Scientist: This site mixes its chemistry. The target is a minor tail protein from the phage Patiencevirus patience, perhaps only one domain of it, and a binder here has to cover aromatic and aliphatic side chains while also answering acids and bases set close among them. The binder is an 89-residue helical minibinder. These are the sequences, each numbered along its own chain.

Target: MNDEKPEKEIEKETDQTVPPVQEIANIPVVFIHYGFGELQITTAMPQIPAVNESVSFDSDDIPTGRVFGVSWVYQRKTQQWHAEVHIR
Starting binder: DFLRAILAKRDLDAAEFKEAIDEVYQNIEELLASPEAVEVLRRLVEGFRRNSSDETDRQRLARLFRLFFSQFPERRAGFSEEELAVFLN

Co-folded model of the target and the binder:
Amino acid sequence: MNDEKPEKEIEKETDQTVPPVQEIANIPVVFIHYGFGELQITTAMPQIPAVNESVSFDSDDIPTGRVFGVSWVYQRKTQQWHAEVHIR
Amino acid sequence: DFLRAILAKRDLDAAEFKEAIDEVYQNIEELLASPEAVEVLRRLVEGFRRNSSDETDRQRLARLFRLFFSQFPERRAGFSEEELAVFLN
Repeated sequence: MNDEKPEKEIEKETDQTVPPVQEIANIPVVFIHYGFGELQITTAMPQIPAVNESVSFDSDDIPTGRVFGVSWVYQRKTQQWHAEVHIR
Repeated sequence: DFLRAILAKRDLDAAEFKEAIDEVYQNIEELLASPEAVEVLRRLVEGFRRNSSDETDRQRLARLFRLFFSQFPERRAGFSEEELAVFLN
């Protein structure tokens, strides 16, 4: 990973051993950014952002979006669910 | 407003359909707040079906419906199974 992370991540990296993952709770998410050409951003998150929360991507190119809807999608090919998080 | 423009036409041709779905996406919160949203969405389904749209158009329309039903699940009963089948294909 990037060594000069934002800082929350203490460089010193340490290592304390891996911080606990919340039950391996990385939920597959696709953001749909309505304020940026319906850009789809695929990622995984420990928790789905709630409606009205702001989402930033630490990118000069992608504006901060606010969540206005969440829908769940079942993909038959993978037999897995993911969340669509609608922001603008 | 754009919702009224969509509703003024009973049937959308291919160019009108693509323009309508783009306008809906650009103004999505206005659609979701509109009492006419069901009829607008119905026109989009018919526009998709008449114009034999590609998979990208189907995915855009399916996404609108998933978003709409996540907020208004009771409105699903206002659509026929034939209309809803667009999302499954």

Colleague: Structures and outcomes alike are computed, not measured: a model scores predicted interfaces, and the changes in binding come from that. On the target, F68, Y34, I32 and V73 supply the apolar surface, E38 and E84 the acids, R88 the base, with H86 nearby. The starting binder lays helix 5 across much of this. Its R60 pairs with target E38, its R66 with target E84, and its L67 sits on target F68 and H86. Helices 2 and 3 cover the edge by Y34 and R88.

Scientist: The first candidate joins E29→K + L67→N, one substitution on helix 3 and one on helix 5. How does it do?

Colleague: It ranks far worse than the starting design, which remains the current lead. E29 had rested against target F68 and R88, and L67 against F68 and H86. The model finds no arrangement for the new pair that it trusts, so there are no new contacts to read. Lysine would bring a positive charge towards target R88, and asparagine a polar group to an apolar patch. Either could plausibly hurt, and the pair can't say which does.

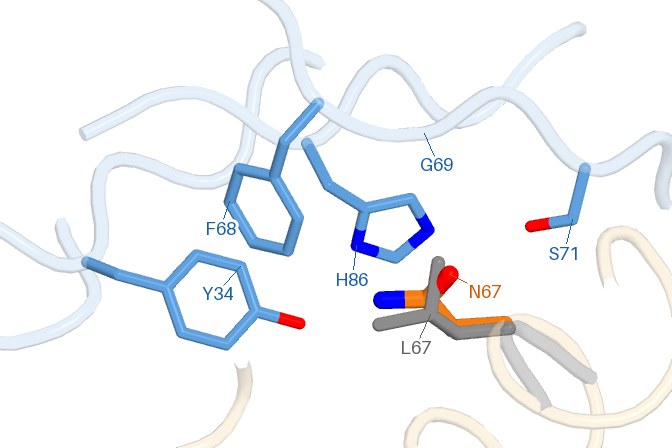
L67→N laid onto the earlier design's pose, old side chain gray, new one orange, and target Y34, F68, G69, S71 and H86 blue. These views use one predicted model apiece and draw its polar contacts as dashes; the text follows the consensus of the predictions, so the two can differ.

Scientist: Next, R60→H alone, on helix 5. Can histidine do arginine's job beside target E38?

Colleague: Its predicted affinity falls, so R60 stays. Arginine makes a salt bridge with E38; histidine keeps only a hydrogen bond to it. Binder E29 gains a salt bridge with target R88, but R63 loses its packing on target H86. Probably the hydrogen bond is a poor substitute for a full positive charge facing an acid.

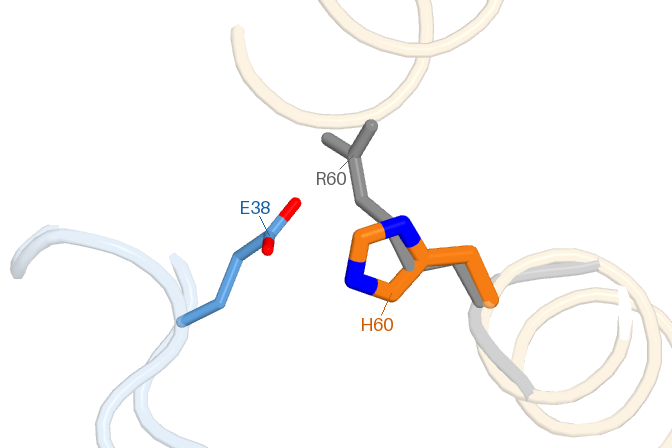
R60→H, with the old binder laid onto the new pose and target E38 drawn.

Scientist: And L67→F, which keeps the position apolar but makes it larger and aromatic?

Colleague: By the score it is inferior by a wide margin, and the current lead is unchanged. Leucine packs on target F68 and H86, whereas with phenylalanine the predicted interface is no longer confident. Since the side chain is still apolar, size or shape is the likelier trouble: the ring may be too bulky for the space leucine fills.

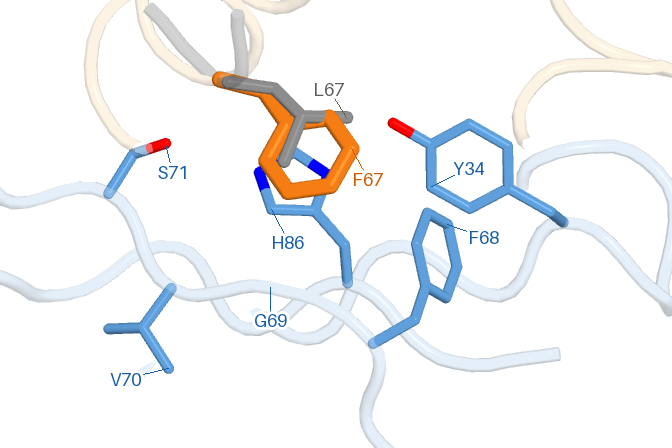
L67→F beside target Y34, F68, G69, V70, S71 and H86.

Scientist: The next candidate pairs R60→V + L67→A, so both helix 5 positions become small and apolar.

Colleague: It is predicted to bind much more weakly, and neither substitution is kept. The lead has a salt bridge from R60 to target E38 and packing from L67 on F68 and H86; the model offers no reliable placement for the replacements. Valine can't pair with an acid and alanine covers less surface, so both may contribute, but the candidate doesn't separate them.

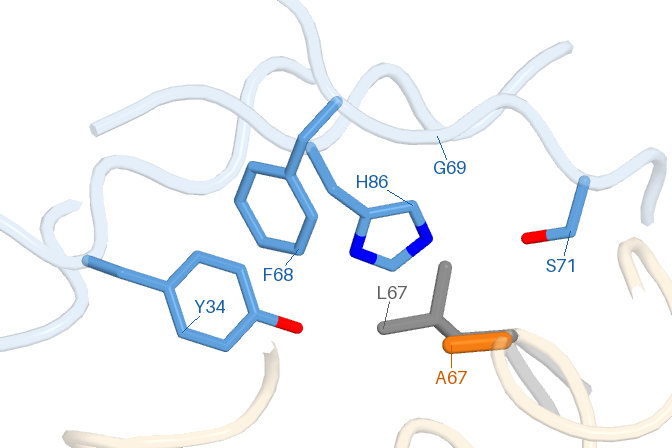
L67→A laid onto the earlier design's pose, with target Y34, F68, G69, S71 and H86.

Scientist: What about R60→N on its own? It is polar, but uncharged.

Colleague: Strongly deleterious, by prediction; the starting design still leads. The salt bridge between R60 and target E38 has no modelled replacement, because the pose itself becomes uncertain. Polarity alone doesn't seem to be enough here, which suggests that the positive charge matters.

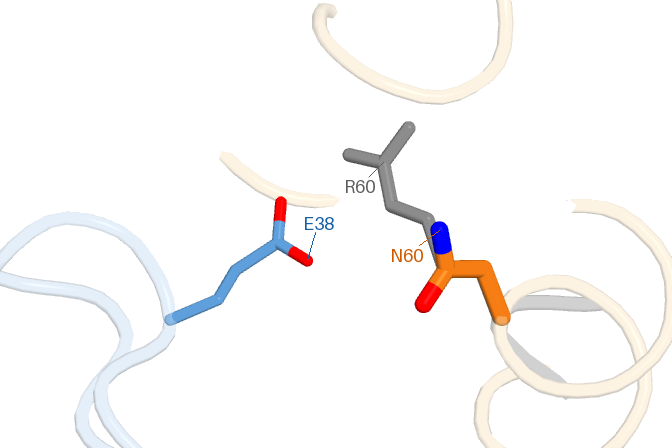
R60→N laid onto the earlier design's pose, with target E38.

Scientist: Now helix 2: Y25→A, a large aromatic side chain cut back to a methyl group.

Colleague: This one ranks better and becomes the current lead, so A25 is carried forward. Tyrosine packed on target Y34 and E38; alanine touches only E38. Meanwhile binder R63 gains a salt bridge with E38 and packing on target E84, though it gives up H86. Perhaps the smaller side chain leaves room for R63 to settle among the acids.

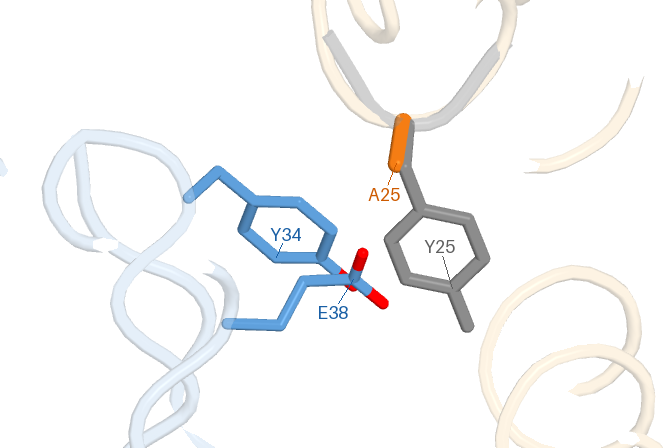
Y25→A, with target Y34 and E38.

Scientist: With A25 in place, R60→H can be asked again. Does the new background change the answer?

Colleague: Not in its favor: the candidate ranks far worse than the current lead, a larger drop than the same substitution gave before. R60 still pairs with target E38 in the lead, and this time histidine comes with no trustworthy pose at all. The earlier inference still fits, that a mostly neutral side chain serves E38 less well than arginine does. Why the penalty grows isn't clear from the contacts.

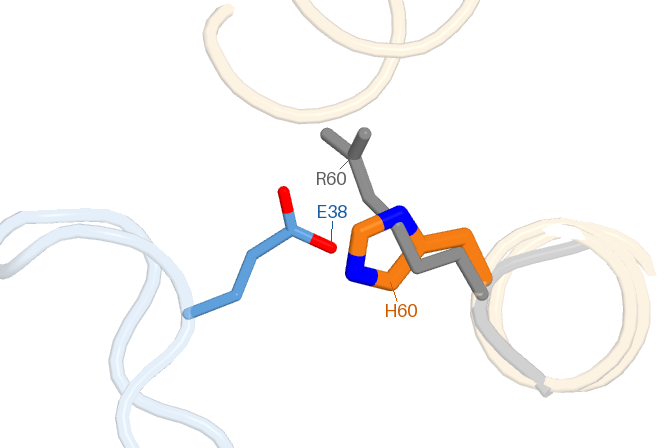
R60→H laid onto the earlier design's pose, with target E38.

Scientist: The next candidate is A62→G + V86→L, on helices 5 and 7. Do these residues meet the target?

Colleague: They don't, before or after, yet the pair is predicted to be beneficial. Both G62 and L86 go into the current lead. The one recorded gain is elsewhere: binder E29 now forms a salt bridge with target R66. How two residues away from the interface would bring that about is not something the contacts explain, nor do they show which one matters.

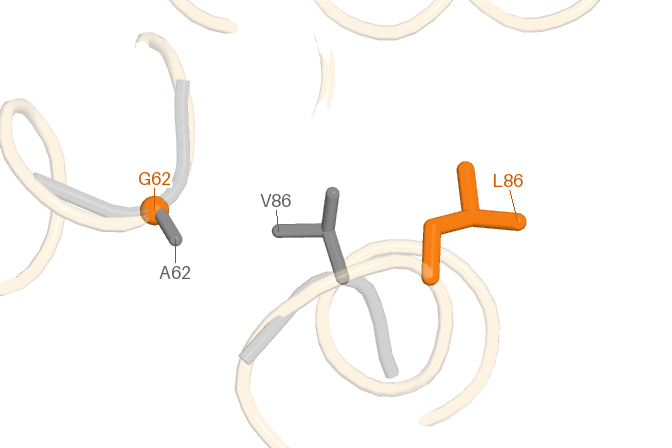
A62→G and V86→L, with no target residue close enough to be drawn.

Scientist: Then E29→Y + Q71→N, on helices 3 and 5.

Colleague: Predicted affinity falls sharply, and the current lead stands. There, E29 pairs with target R66 and packs on F68 and R88, while the Q71 side chain hydrogen-bonds to the backbone of F68. Neither new residue gets a dependable position. Tyrosine removes a negative charge that faces two target arginines, and asparagine is shorter than glutamine; either change could be costly, and they were tried only together.

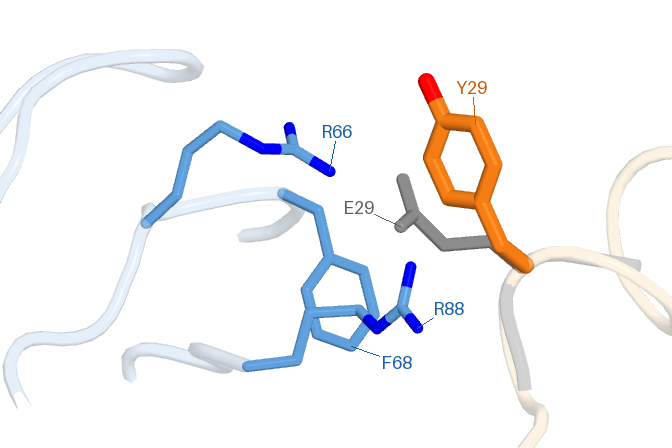
E29→Y laid onto the earlier design's pose, with target R66, F68 and R88.

Scientist: Back to helix 5 with R63→Q + L67→R. One substitution removes a charge and the other adds one.

Colleague: The candidate is far inferior by the score and is set aside. In the lead, R63 packs on target I32 and E84 and pairs with E38, and L67 packs on F68, G69 and H86. The model can't place the altered interface with confidence. A charge put where leucine meets an apolar surface is a likely problem, but losing the one at R63 may be another.

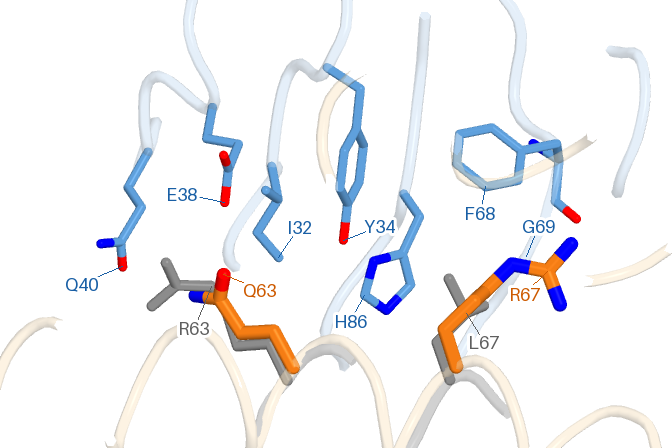
R63→Q and L67→R laid onto the earlier design's pose, with target I32, Y34, E38, Q40, F68, G69 and H86.

Scientist: R60→L is next, about as greasy as a side chain gets at that position.

Colleague: It is predicted to bind far more weakly, so R60 remains. Its salt bridge with target E38 goes, and no confident interface takes its place. Leucine has length but no charge, which again points to the charge as what E38 calls for.

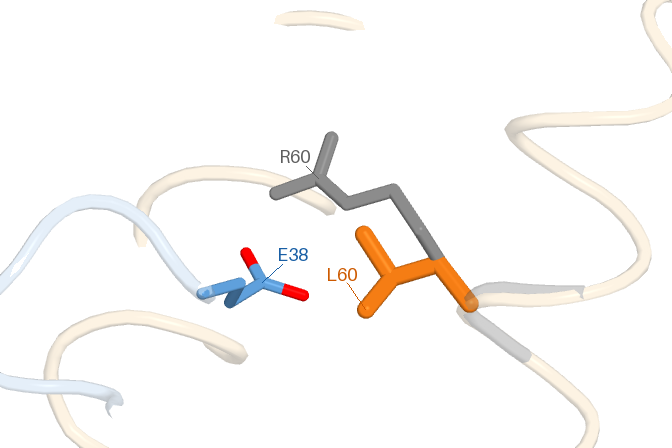
R60→L laid onto the earlier design's pose, with target E38.

Scientist: And R63→H + N89→Y, the second in the loop at the end of the chain?

Colleague: That ranks worse, though not drastically, and neither is adopted. R63 had packed on target I32 and E84 and paired with E38; H63 keeps I32, adds Q40 and loses both acids. Binder Q59 picks up a hydrogen bond to Q40. Residue 89 only grazes target R76 either way, so the loss of charge pairing at 63 is the more likely cause, though not a proven one.

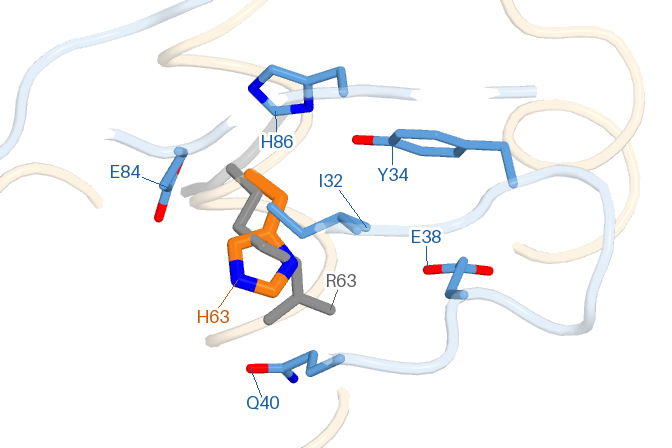
R63→H, with target I32, Y34, E38, Q40, E84 and H86.

Scientist: Lysine would keep the charge. The candidate is E29→N + R63→K.

Colleague: Even so, it comes out far worse, and the current lead holds. E29 had its salt bridge with target R66 and its packing on F68 and R88; R63 had I32, E84 and E38. Nothing reliable is modelled for either replacement. Asparagine gives up the negative charge near the target's arginines, which may be the damage, but lysine's share can't be told apart.

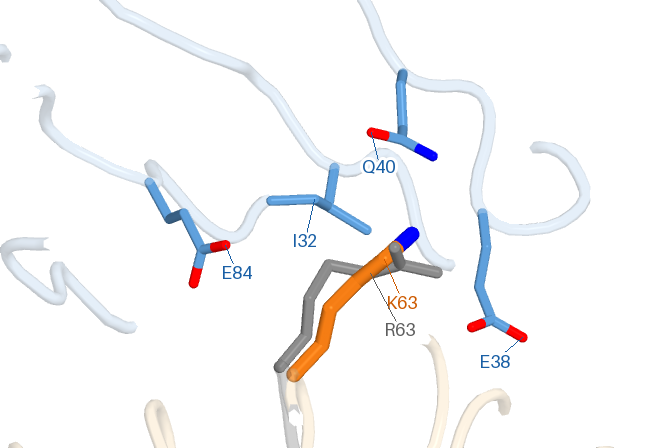
R63→K laid onto the earlier design's pose, with target I32, E38, Q40 and E84.

Scientist: Now E29→D + R42→K. Both keep their charge, one on a shorter side chain.

Colleague: Together they are predicted to bind more tightly, so D29 and K42 join the current lead. D29 moves its salt bridge from target R66 to target R88 and no longer packs on F68. Around it, binder R66 gains packing on target S71 and a hydrogen bond from its own backbone to S71, and L67 reaches Y34. There are losses too: R63's salt bridge with E38, and S70's hydrogen bond to the backbone of V70. Residue 42 has no steady contact with the target, so the shorter acid is the likelier source of the gain, but the pair doesn't prove it.

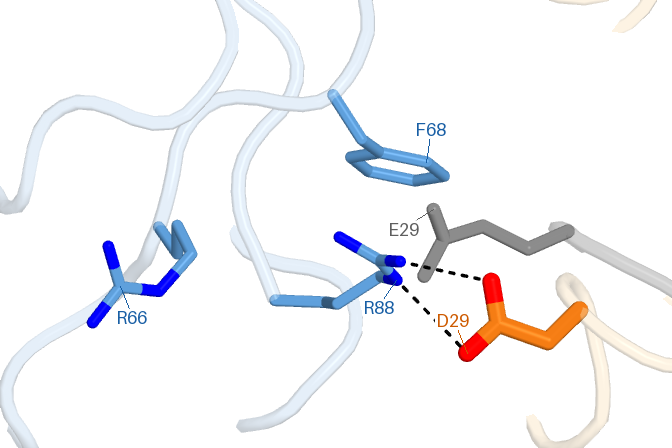
E29→D, with target R66, F68 and R88.

Scientist: D13→S is a loop substitution. Does it matter?

Colleague: It is predicted to be neutral, and D13 stays. Neither side chain has a steady contact with the target, which fits a result of about the same rank.

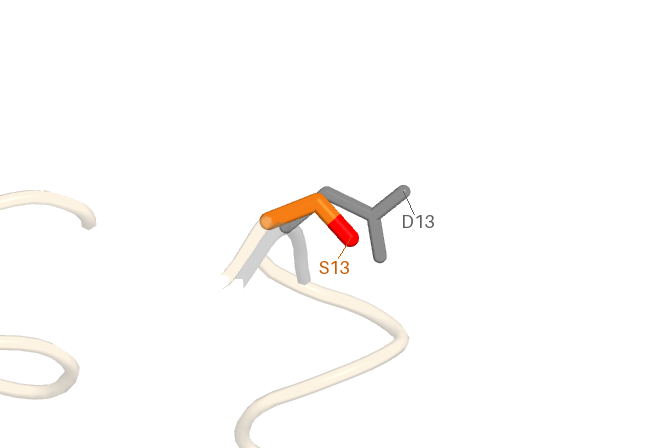
D13→S, with no target residue close enough to be drawn.

Scientist: And A25→E + L67→V, which puts an acid on helix 2 and trims the leucine?

Colleague: The pair is strongly deleterious by prediction, and the current lead keeps A25 and L67. A25 had packed on target E38; E25 only brushes Y34. V67 holds on to F68 and H86 but loses Y34, and R63's new hydrogen bond to Q40 doesn't make up for it. An added acid in the neighborhood of E38 may be unwelcome, and valine is smaller than leucine; the two effects can't be divided.

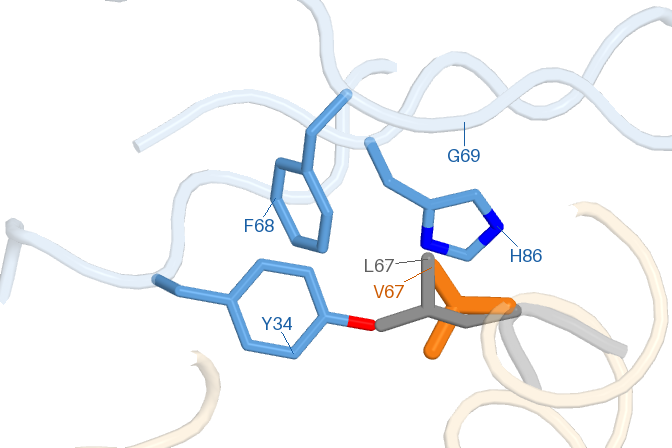
L67→V, with target Y34, F68, G69 and H86.

Scientist: So which design stands at the end, and how does it compare with the start?

Colleague: The one carrying Y25→A, A62→G, V86→L, E29→D and R42→K. It ranks far better than the starting design, and the model is confident in its interface.

Final binder: DFLRAILAKRDLDAAEFKEAIDEVAQNIDELLASPEAVEVLKRLVEGFRRNSSDETDRQRLGRLFRLFFSQFPERRAGFSEEELALFLN

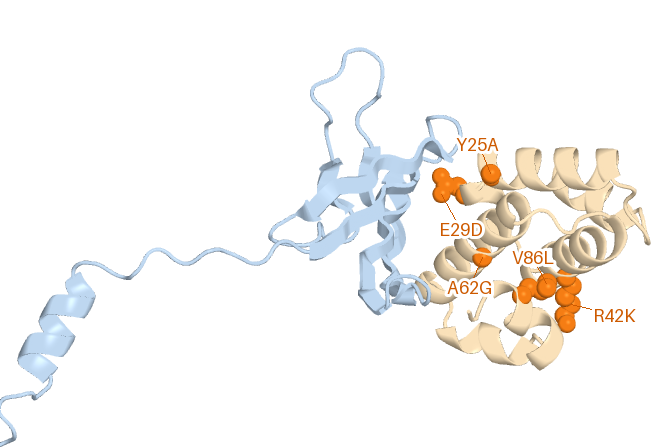
The whole final complex, target pale blue and binder pale orange, with the side chains that differ from the start as orange spheres.

Scientist: What does this target want from a binder, then?

Colleague: The predictions favor arginine at 60 above all, facing target E38. Histidine, asparagine and leucine each fail there alone, and valine fails in a pair. Lysine is untested at that position.

At 67 they favor leucine, against target Y34, F68 and H86. Phenylalanine loses badly by itself; asparagine, alanine, arginine and valine also lose, but always with a partner substitution. An apolar side chain of leucine's size is the safest reading.

Scientist: And the other charged positions?

Colleague: At 63, arginine is favored beside I32 and E84. Glutamine, histidine and lysine all rank lower, though never tested alone. Its salt bridge with E38 comes and goes, so that contact looks less essential. At 29, an acid suits target R88, with aspartate preferred to glutamate as far as a paired test can show. Lysine, tyrosine and asparagine fare badly there, again in pairs.

Scientist: What about the rest of the surface?

Colleague: At 25, small is better: alanine beats tyrosine in a clean comparison, while glutamate appears only in a losing pair. I28 and L32 supply apolar cover for F68, R66 pairs with E84, and Q71 holds the backbone of F68. The first three were never varied, and Q71 only alongside E29, so keeping them is caution more than a tested rule.

What the predictions advise against is an uncharged side chain opposite E38, and polar, charged or oversized groups where L67 sits. They also show that residues away from the target can matter, as 62 and 86 do together, for reasons the contacts leave open. Whether any of these designs really binds is still unknown.